Mutational analysis of a nanobody designed against ribosomal protein bL21

The target was large ribosomal subunit protein bL21 from Leptospira interrogans serogroup Icterohaemorrhagiae serovar Lai.

Target sequence: MYAIISVGNRQYKVTQDQEFLTEKTGKNAGESFDAKVLLFAESNNKVHIGQPELKTARVSLKVLEDVKGDKIHGYVYKRRKNYQKAWGHRQQLQKVKVVSLSAV

Starting nanobody, numbered sequentially along the chain: QVQLVESGGGVVQPGRSLRLSCAASGFTGYINFVGWYRQAPGKQRELVASIDDFVDEINYADSVKGRFTISRDNSKNTMYLQMNSLKPEDTAVYYCATYTTYYGQYYPYWGQGTQVTVSS

A model of the two together, with the target as the first chain:
Amino acid sequence: MYAIISVGNRQYKVTQDQEFLTEKTGKNAGESFDAKVLLFAESNNKVHIGQPELKTARVSLKVLEDVKGDKIHGYVYKRRKNYQKAWGHRQQLQKVKVVSLSAV
Amino acid sequence: QVQLVESGGGVVQPGRSLRLSCAASGFTGYINFVGWYRQAPGKQRELVASIDDFVDEINYADSVKGRFTISRDNSKNTMYLQMNSLKPEDTAVYYCATYTTYYGQYYPYWGQGTQVTVSS
Repeated sequence: MYAIISVGNRQYKVTQDQEFLTEKTGKNAGESFDAKVLLFAESNNKVHIGQPELKTARVSLKVLEDVKGDKIHGYVYKRRKNYQKAWGHRQQLQKVKVVSLSAV
Repeated sequence: QVQLVESGGGVVQPGRSLRLSCAASGFTGYINFVGWYRQAPGKQRELVASIDDFVDEINYADSVKGRFTISRDNSKNTMYLQMNSLKPEDTAVYYCATYTTYYGQYYPYWGQGTQVTVSS
């Protein structure tokens, strides 16, 4: 059983209990939300393809924590160092967990 | 622009065979999933056979196991469904579908369908 989901501007292949990093979701740690589902594969390998979104499946994600990403490659951003405290040079990410996948 | 074109449908007697083809044109990227779906009148579209590279599996609906065989020829970007021992309940419009990766994004594509009619 897996799904292809969209969170923010990115798409992910996900399975039950998988943890991954995504861009900020607008949710706080401990909150859950439903991801946009694009494709859902049942455990019997029946595959449902969305057009583009699949409304008959649900993938629920829980925000675990806020995470700062790796420092962006510095040669472009080094020229901005006199504004360093005003700049978050690192991406604002969140670690999320797949808490449920189900065909509806 | 990507297009999927099915061919090979027709009217046949029970017990006969057909081979469906699905030709992809204008395609770039990687095909992660190919599937043949069918829709009988008044019924929902159902998966008949698939090659799923997301999990490295080939799958068949129970109603067609042992009778149908899915295959693909990546050099021609063509998918096939060999349908043997056809039954009246196999009567449907057959659609090919792909799920592809291009520049880090996934895209679904569907053919227009080809009619298969199995009648005595």

All structures and outcomes described here were predicted by computation, and none was tested in an experiment.

In trial 1, the binder carrying T28I, Y99L and Y106M was predicted to bind far more strongly than the starting design. In CDR3, Leu99 kept the tyrosine's contacts with target Ile4 and Leu39 but not Ile49, while Met106 kept the backbone hydrogen bond to target Gln11 and gave up Ile4. Binder residue 28 made no steady contact in either form. Elsewhere, binder Phe33 reached target Leu39, and binder Pro108 reached Gly50 and Pro52, although binder Leu47 lost target Lys46 and binder Glu57 lost its hydrogen bond to Asn45. Smaller nonpolar side chains may have let CDR3 settle against the target's hydrophobic strand residues, but the trial isolated no single mutation. This variant became the template, the design on which further mutations were made.

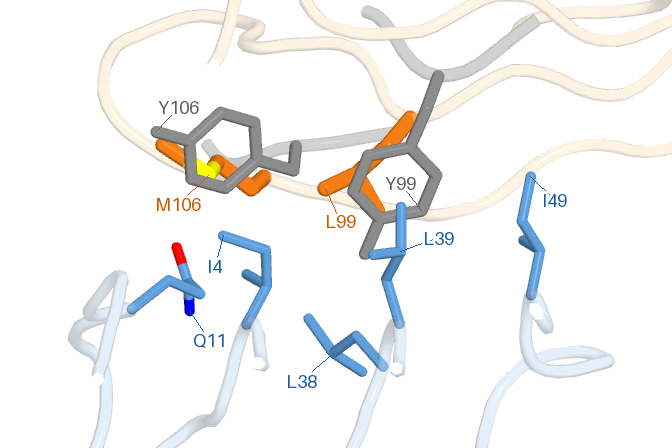
Y99L and Y106M are shown with target Ile4, Gln11, Leu38, Leu39 and Ile49, with old side chains in gray, new ones in orange and target residues in blue. Here and below, any dashes link polar atoms that lie close in one sampled model; the text counts only contacts that most of the models share.

In trial 2, the modelled interaction between the target and the variant with G29S, F33Y and M106Y suffered greatly. Binder Ser29, like the glycine, had no lasting contact, and Tyr33 met the same target residues as the phenylalanine: Leu39, Val47 and Ile49. Binder Tyr106 regained target Ile4, but the neighbouring Gln105 lost its hydrogen bond to target Gln11. A hydroxyl among nonpolar residues at position 33, or the returning bulk at 106, could have been responsible. The template was kept.

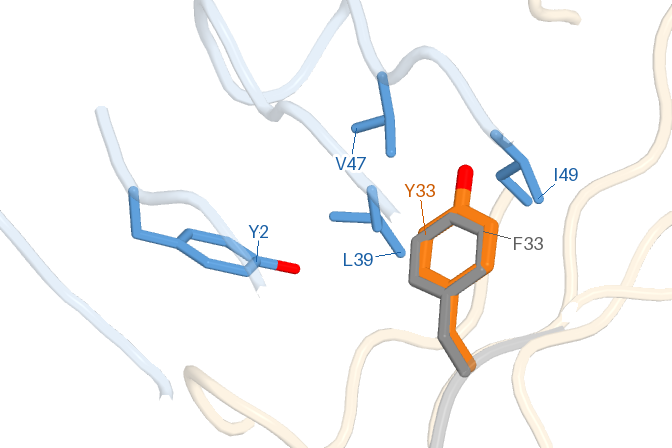
F33Y is shown with target Tyr2, Leu39, Val47 and Ile49.

Trial 3 predicted that, should E57R be adopted, the target would be held more tightly. Glu57 in CDR2 had only grazed target Asn44, whereas the arginine lay against target Asn45 and hydrogen-bonded to it, as a long side chain rich in donors readily can. Binder Leu47, Met106 and Pro108 also gained contacts with target Lys46, Ile4 and Leu38, respectively, so the benefit may have come from a wider adjustment of the fit. E57R was carried forward.

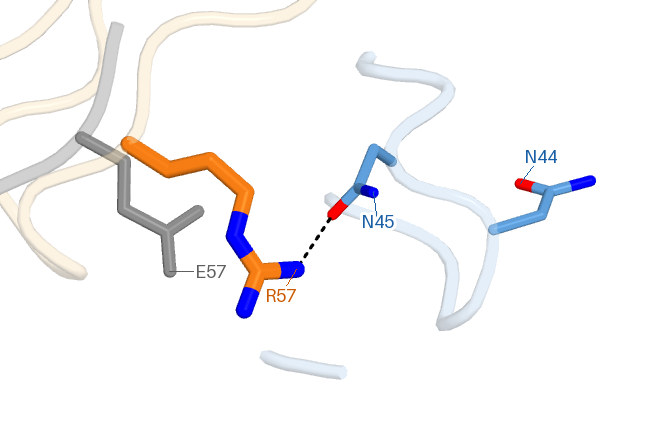
E57R is shown with target Asn44 and Asn45.

In trial 4, the binder with D52N, R57K and P108L was computed to be a far weaker hit than the template. In the template, binder Asp52 hydrogen-bonded to target Tyr2, Arg57 did so to target Asn45, and Pro108 rested against target Leu38, Gly50 and Pro52. The variant could not be placed reliably on the target, leaving no new contacts to interpret. Removing a charged acceptor at 52 or the rigid ring at 108 were plausible, unseparated causes. None of the mutations was retained.

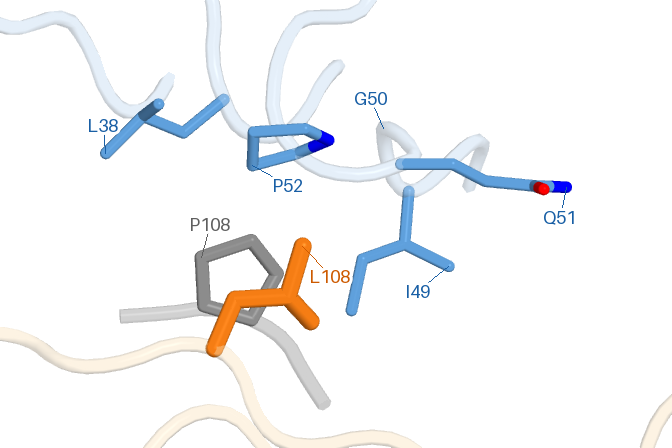
P108L is shown with target Leu38, Ile49, Gly50, Gln51 and Pro52.

In trial 5, the F33V mutation boosted predicted affinity for the target. Phe33 in CDR1 had touched target Leu39, Val47 and Ile49, and the valine reached only Leu39. However, binder Arg45 gained a hydrogen bond to target Gln51, binder Ala97 met Ile49, and binder Met106 met Tyr12. Against this, binder Leu47 lost target Val47, and the hydrogen bonds from the Phe54 backbone to target Lys13 and from Arg57 to target Asn45 disappeared. Removing the ring probably let the binder seat itself differently while keeping a nonpolar group beside Leu39. The variant became the template.

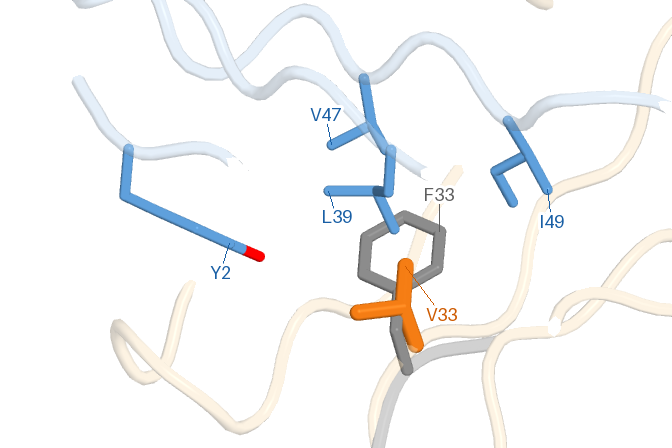
F33V is shown with target Tyr2, Leu39, Val47 and Ile49.

Carrying R57Q in trial 6, the binder was predicted to bind about as well as the template. Glutamine lay against target Asn45 just as arginine had, suggesting that this contact needed no positive charge. Arg57 was retained.

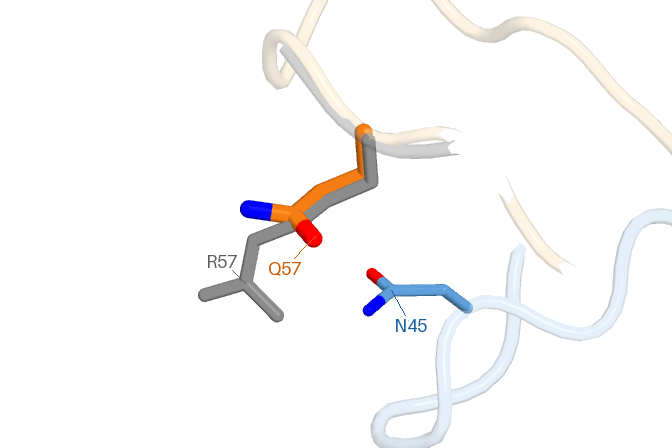
R57Q is shown with target Asn45.

In trial 7, the computed interaction between the target and the variant with F54L, R57D and M106W suffered. Binder Phe54 had spanned target Tyr2, Ile4 and Lys13, but leucine reached only Tyr2. Binder Trp106 kept target Ile4 and Gln11 and lost Tyr12, while binder Tyr37 and Leu99 lost their packing against Ile49 and Ile4, respectively. New hydrogen bonds from binder Asp57 and Asn59 to target Asn45, and a restored contact between binder Leu47 and target Val47, apparently did not offset the thinner nonpolar packing. No mutation could be blamed individually, and the template stood.

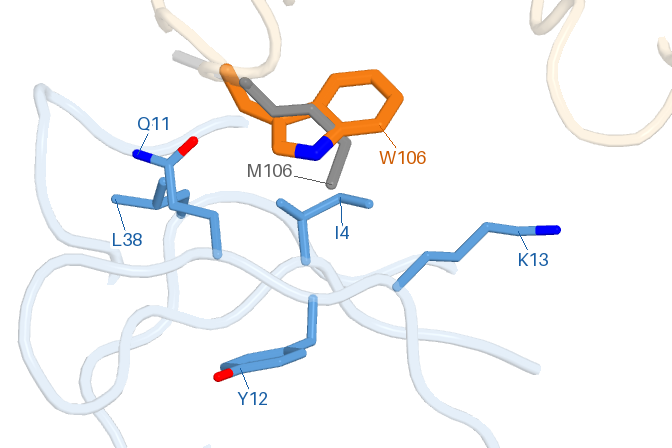
M106W is shown with target Ile4, Gln11, Tyr12, Lys13 and Leu38.

Trial 8 predicted that, were V55L adopted, the target would be held about equally tightly. Both side chains leaned on target Tyr2, so the extra carbon found no new partner. Binder Val33 and Leu47 picked up target Val47 without evident benefit, and the mutation was not kept.

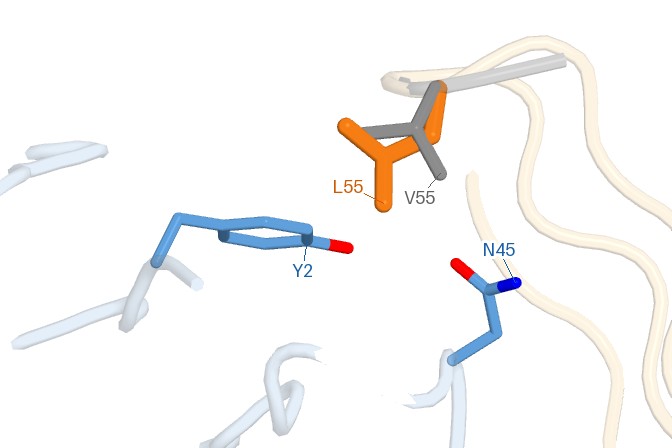
V55L is shown with target Tyr2 and Asn45.

In trial 9, the binder with S50I, F54A and L99I was predicted to be a far weaker hit than the template. Binder Ser50 had only skimmed target Asn45 and Val47, Phe54 had covered target Tyr2, Ile4 and Lys13, and Leu99 had touched target Ile4 and Leu39. No dependable binding geometry emerged for the variant. Deleting the aromatic ring was a plausible cause, although added bulk at 50 or altered branching at 99 could also have interfered. The mutations were discarded.

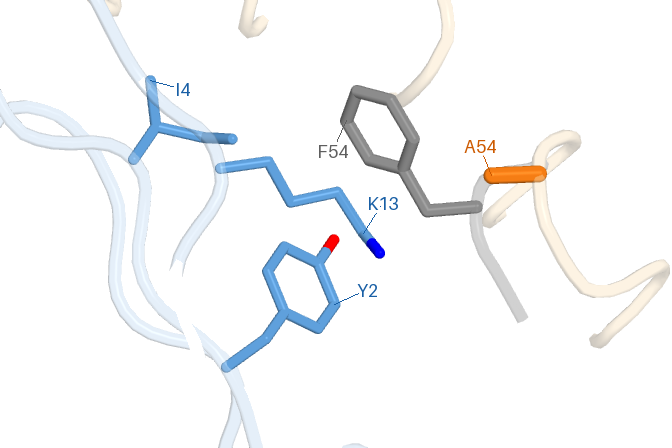
F54A, laid onto the template's pose, is shown with target Tyr2, Ile4 and Lys13.

In trial 10, the A97D mutation severely compromised predicted affinity for the target. The methyl group of binder Ala97 had sat against target Ile49, and with aspartate there the complex could not be modelled with confidence. A larger, charged group beside isoleucine would probably have had to shed water without gaining a polar partner. Ala97 was retained.

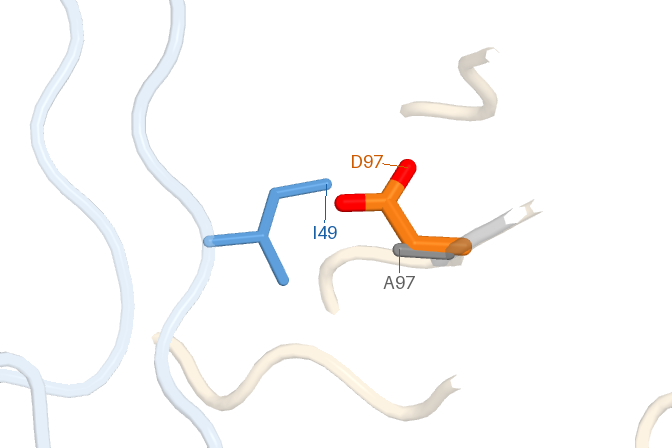
A97D, laid onto the template's pose, is shown with target Ile49.

Carrying R57E in trial 11, the binder was expected to bind much like the template. Glutamate, like arginine, rested against target Asn45 despite the opposite charge. This reversed the mutation of trial 3 at no clear cost, suggesting that arginine's advantage had depended on the interface as it was before F33V. The template was unchanged.

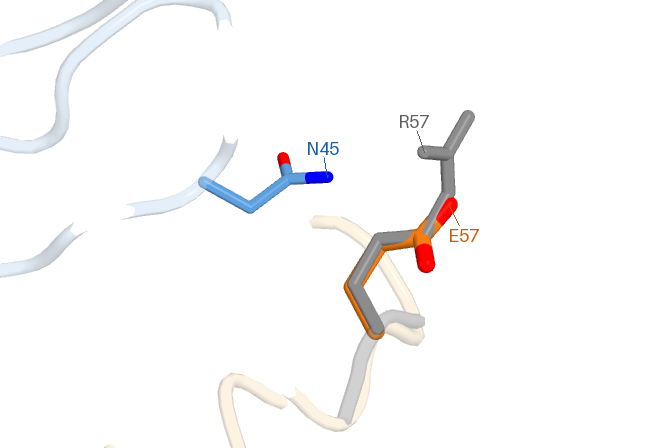
R57E is shown with target Asn45.

In trial 12, the modelled interaction between the target and the M106Y variant suffered. Tyrosine preserved the contacts with target Ile4 and Gln11, including the backbone hydrogen bond, but lost Tyr12. Binder Tyr37 also parted from target Ile49, and binder Tyr107 from target Pro52. The rigid ring seemed to fit less well than flexible methionine, which suggested that this position had also contributed in trials 1 and 2. Met106 was kept.

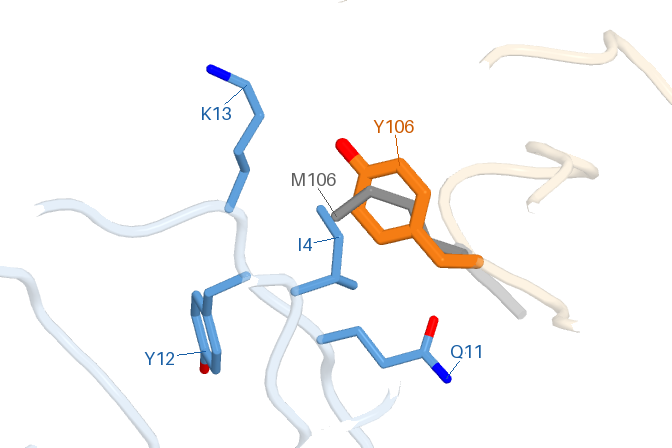
M106Y is shown with target Ile4, Gln11, Tyr12 and Lys13.

Trial 13 predicted that with N59T the target would be held about as tightly as before. Binder Asn59 had lain against target Asn45, whereas threonine merely brushed Asn44 and Asn45, and binder Val33 gained target Val47. Close contact at position 59 therefore appeared to matter little. The mutation was not adopted.

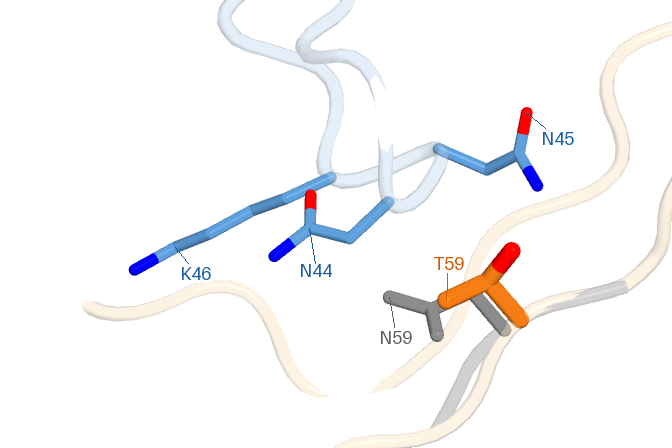
N59T is shown with target Asn44, Asn45 and Lys46.

In trial 14, the binder with Y107W was computed to be a hit comparable to the template. The larger ring kept the tyrosine's contact with target Pro52 and extended to Leu38, but the added contact brought no evident advantage. Tyr107 stayed in the template.

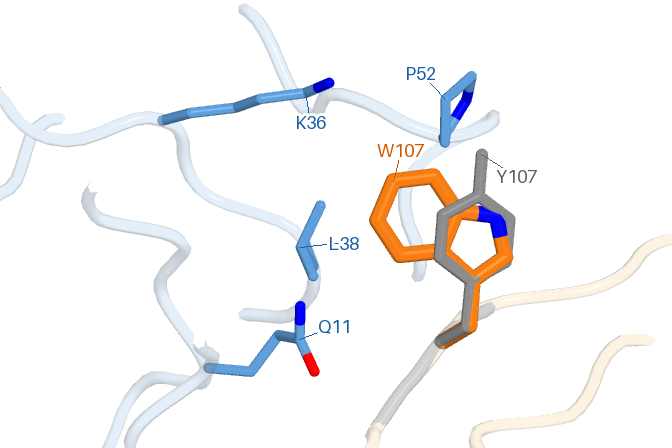
Y107W is shown with target Gln11, Lys36, Leu38 and Pro52.

In trial 15, the M106V mutation compromised predicted affinity for the target. Valine still touched target Gln11 and kept the backbone hydrogen bond to it, but no longer reached Ile4 or Tyr12. Taken with the aromatic replacements, this suggested that the site suited a side chain both long and flexible. Methionine was retained.

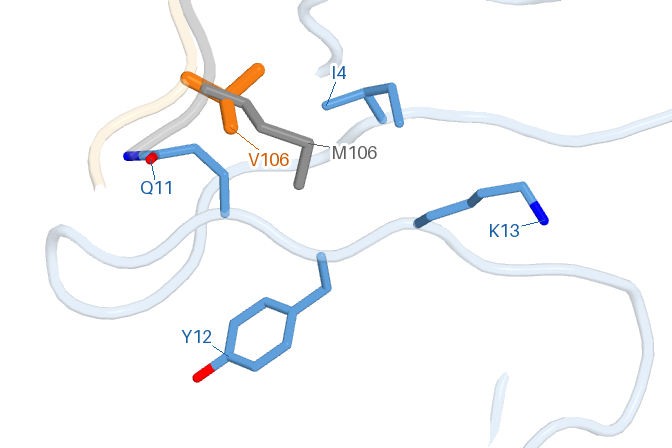
M106V is shown with target Ile4, Gln11, Tyr12 and Lys13.

Carrying R57S in trial 16, the binder was predicted to be essentially no different from the template. Serine kept the contact with target Asn45 and added a hydrogen bond to it, which may simply have replaced bonding to water. The mutation was not carried forward.

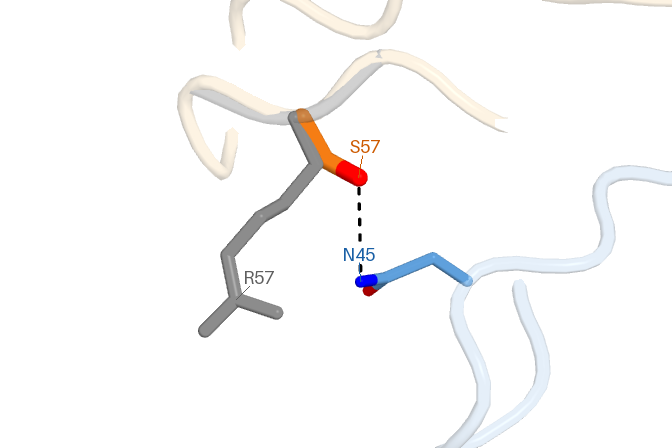
R57S is shown with target Asn45.

The best design overall was the template established in trial 5, which carried T28I, F33V, E57R, Y99L and Y106M. Its interface was modelled with confidence, and it was predicted to bind far better than the starting nanobody.

Final sequence: QVQLVESGGGVVQPGRSLRLSCAASGFIGYINVVGWYRQAPGKQRELVASIDDFVDRINYADSVKGRFTISRDNSKNTMYLQMNSLKPEDTAVYYCATLTTYYGQMYPYWGQGTQVTVSS

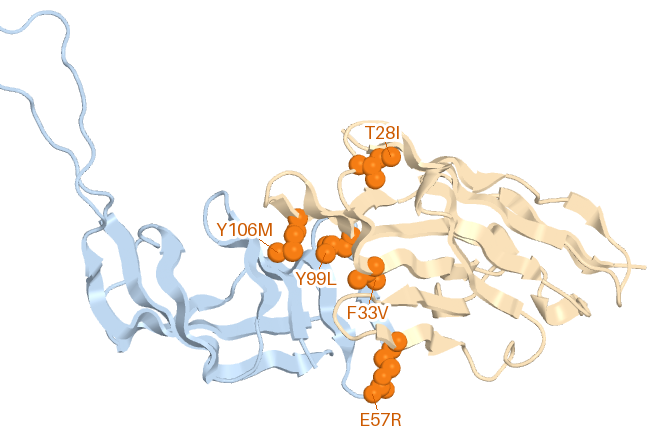
The whole final complex is shown with the target in pale blue, the binder in pale orange and the side chains that differ from the start as orange spheres.

Overall, the predictions favored a binder that covered the target's strand residues Ile4, Leu39 and Ile49 with modestly sized nonpolar side chains: valine at binder position 33, alanine at 97, leucine at 99 and a flexible methionine at 106, which also reached target Gln11 and Tyr12. Single mutations supported the choices at 33, 97 and 106. Support for binder Leu99, the aromatic Phe54 and hydrogen-bonding Asp52 beside target Tyr2, and Pro108 against the target's Gly50 to Pro52 loop came only from combined mutations. Binder Tyr37, Arg45, Gln105 and Trp110 supplied hydrogen bonds to target Val47, Gln51, Gln11 and Gly50, respectively, but were never varied. In the final template, positions 55 and 107 tolerated larger side chains of the same kind, and 57 and 59 tolerated other polar residues, all without gain. The predictions disfavored aspartate beside target Ile49, a bulky ring at binder position 33, and either an aromatic or a short branched residue at 106.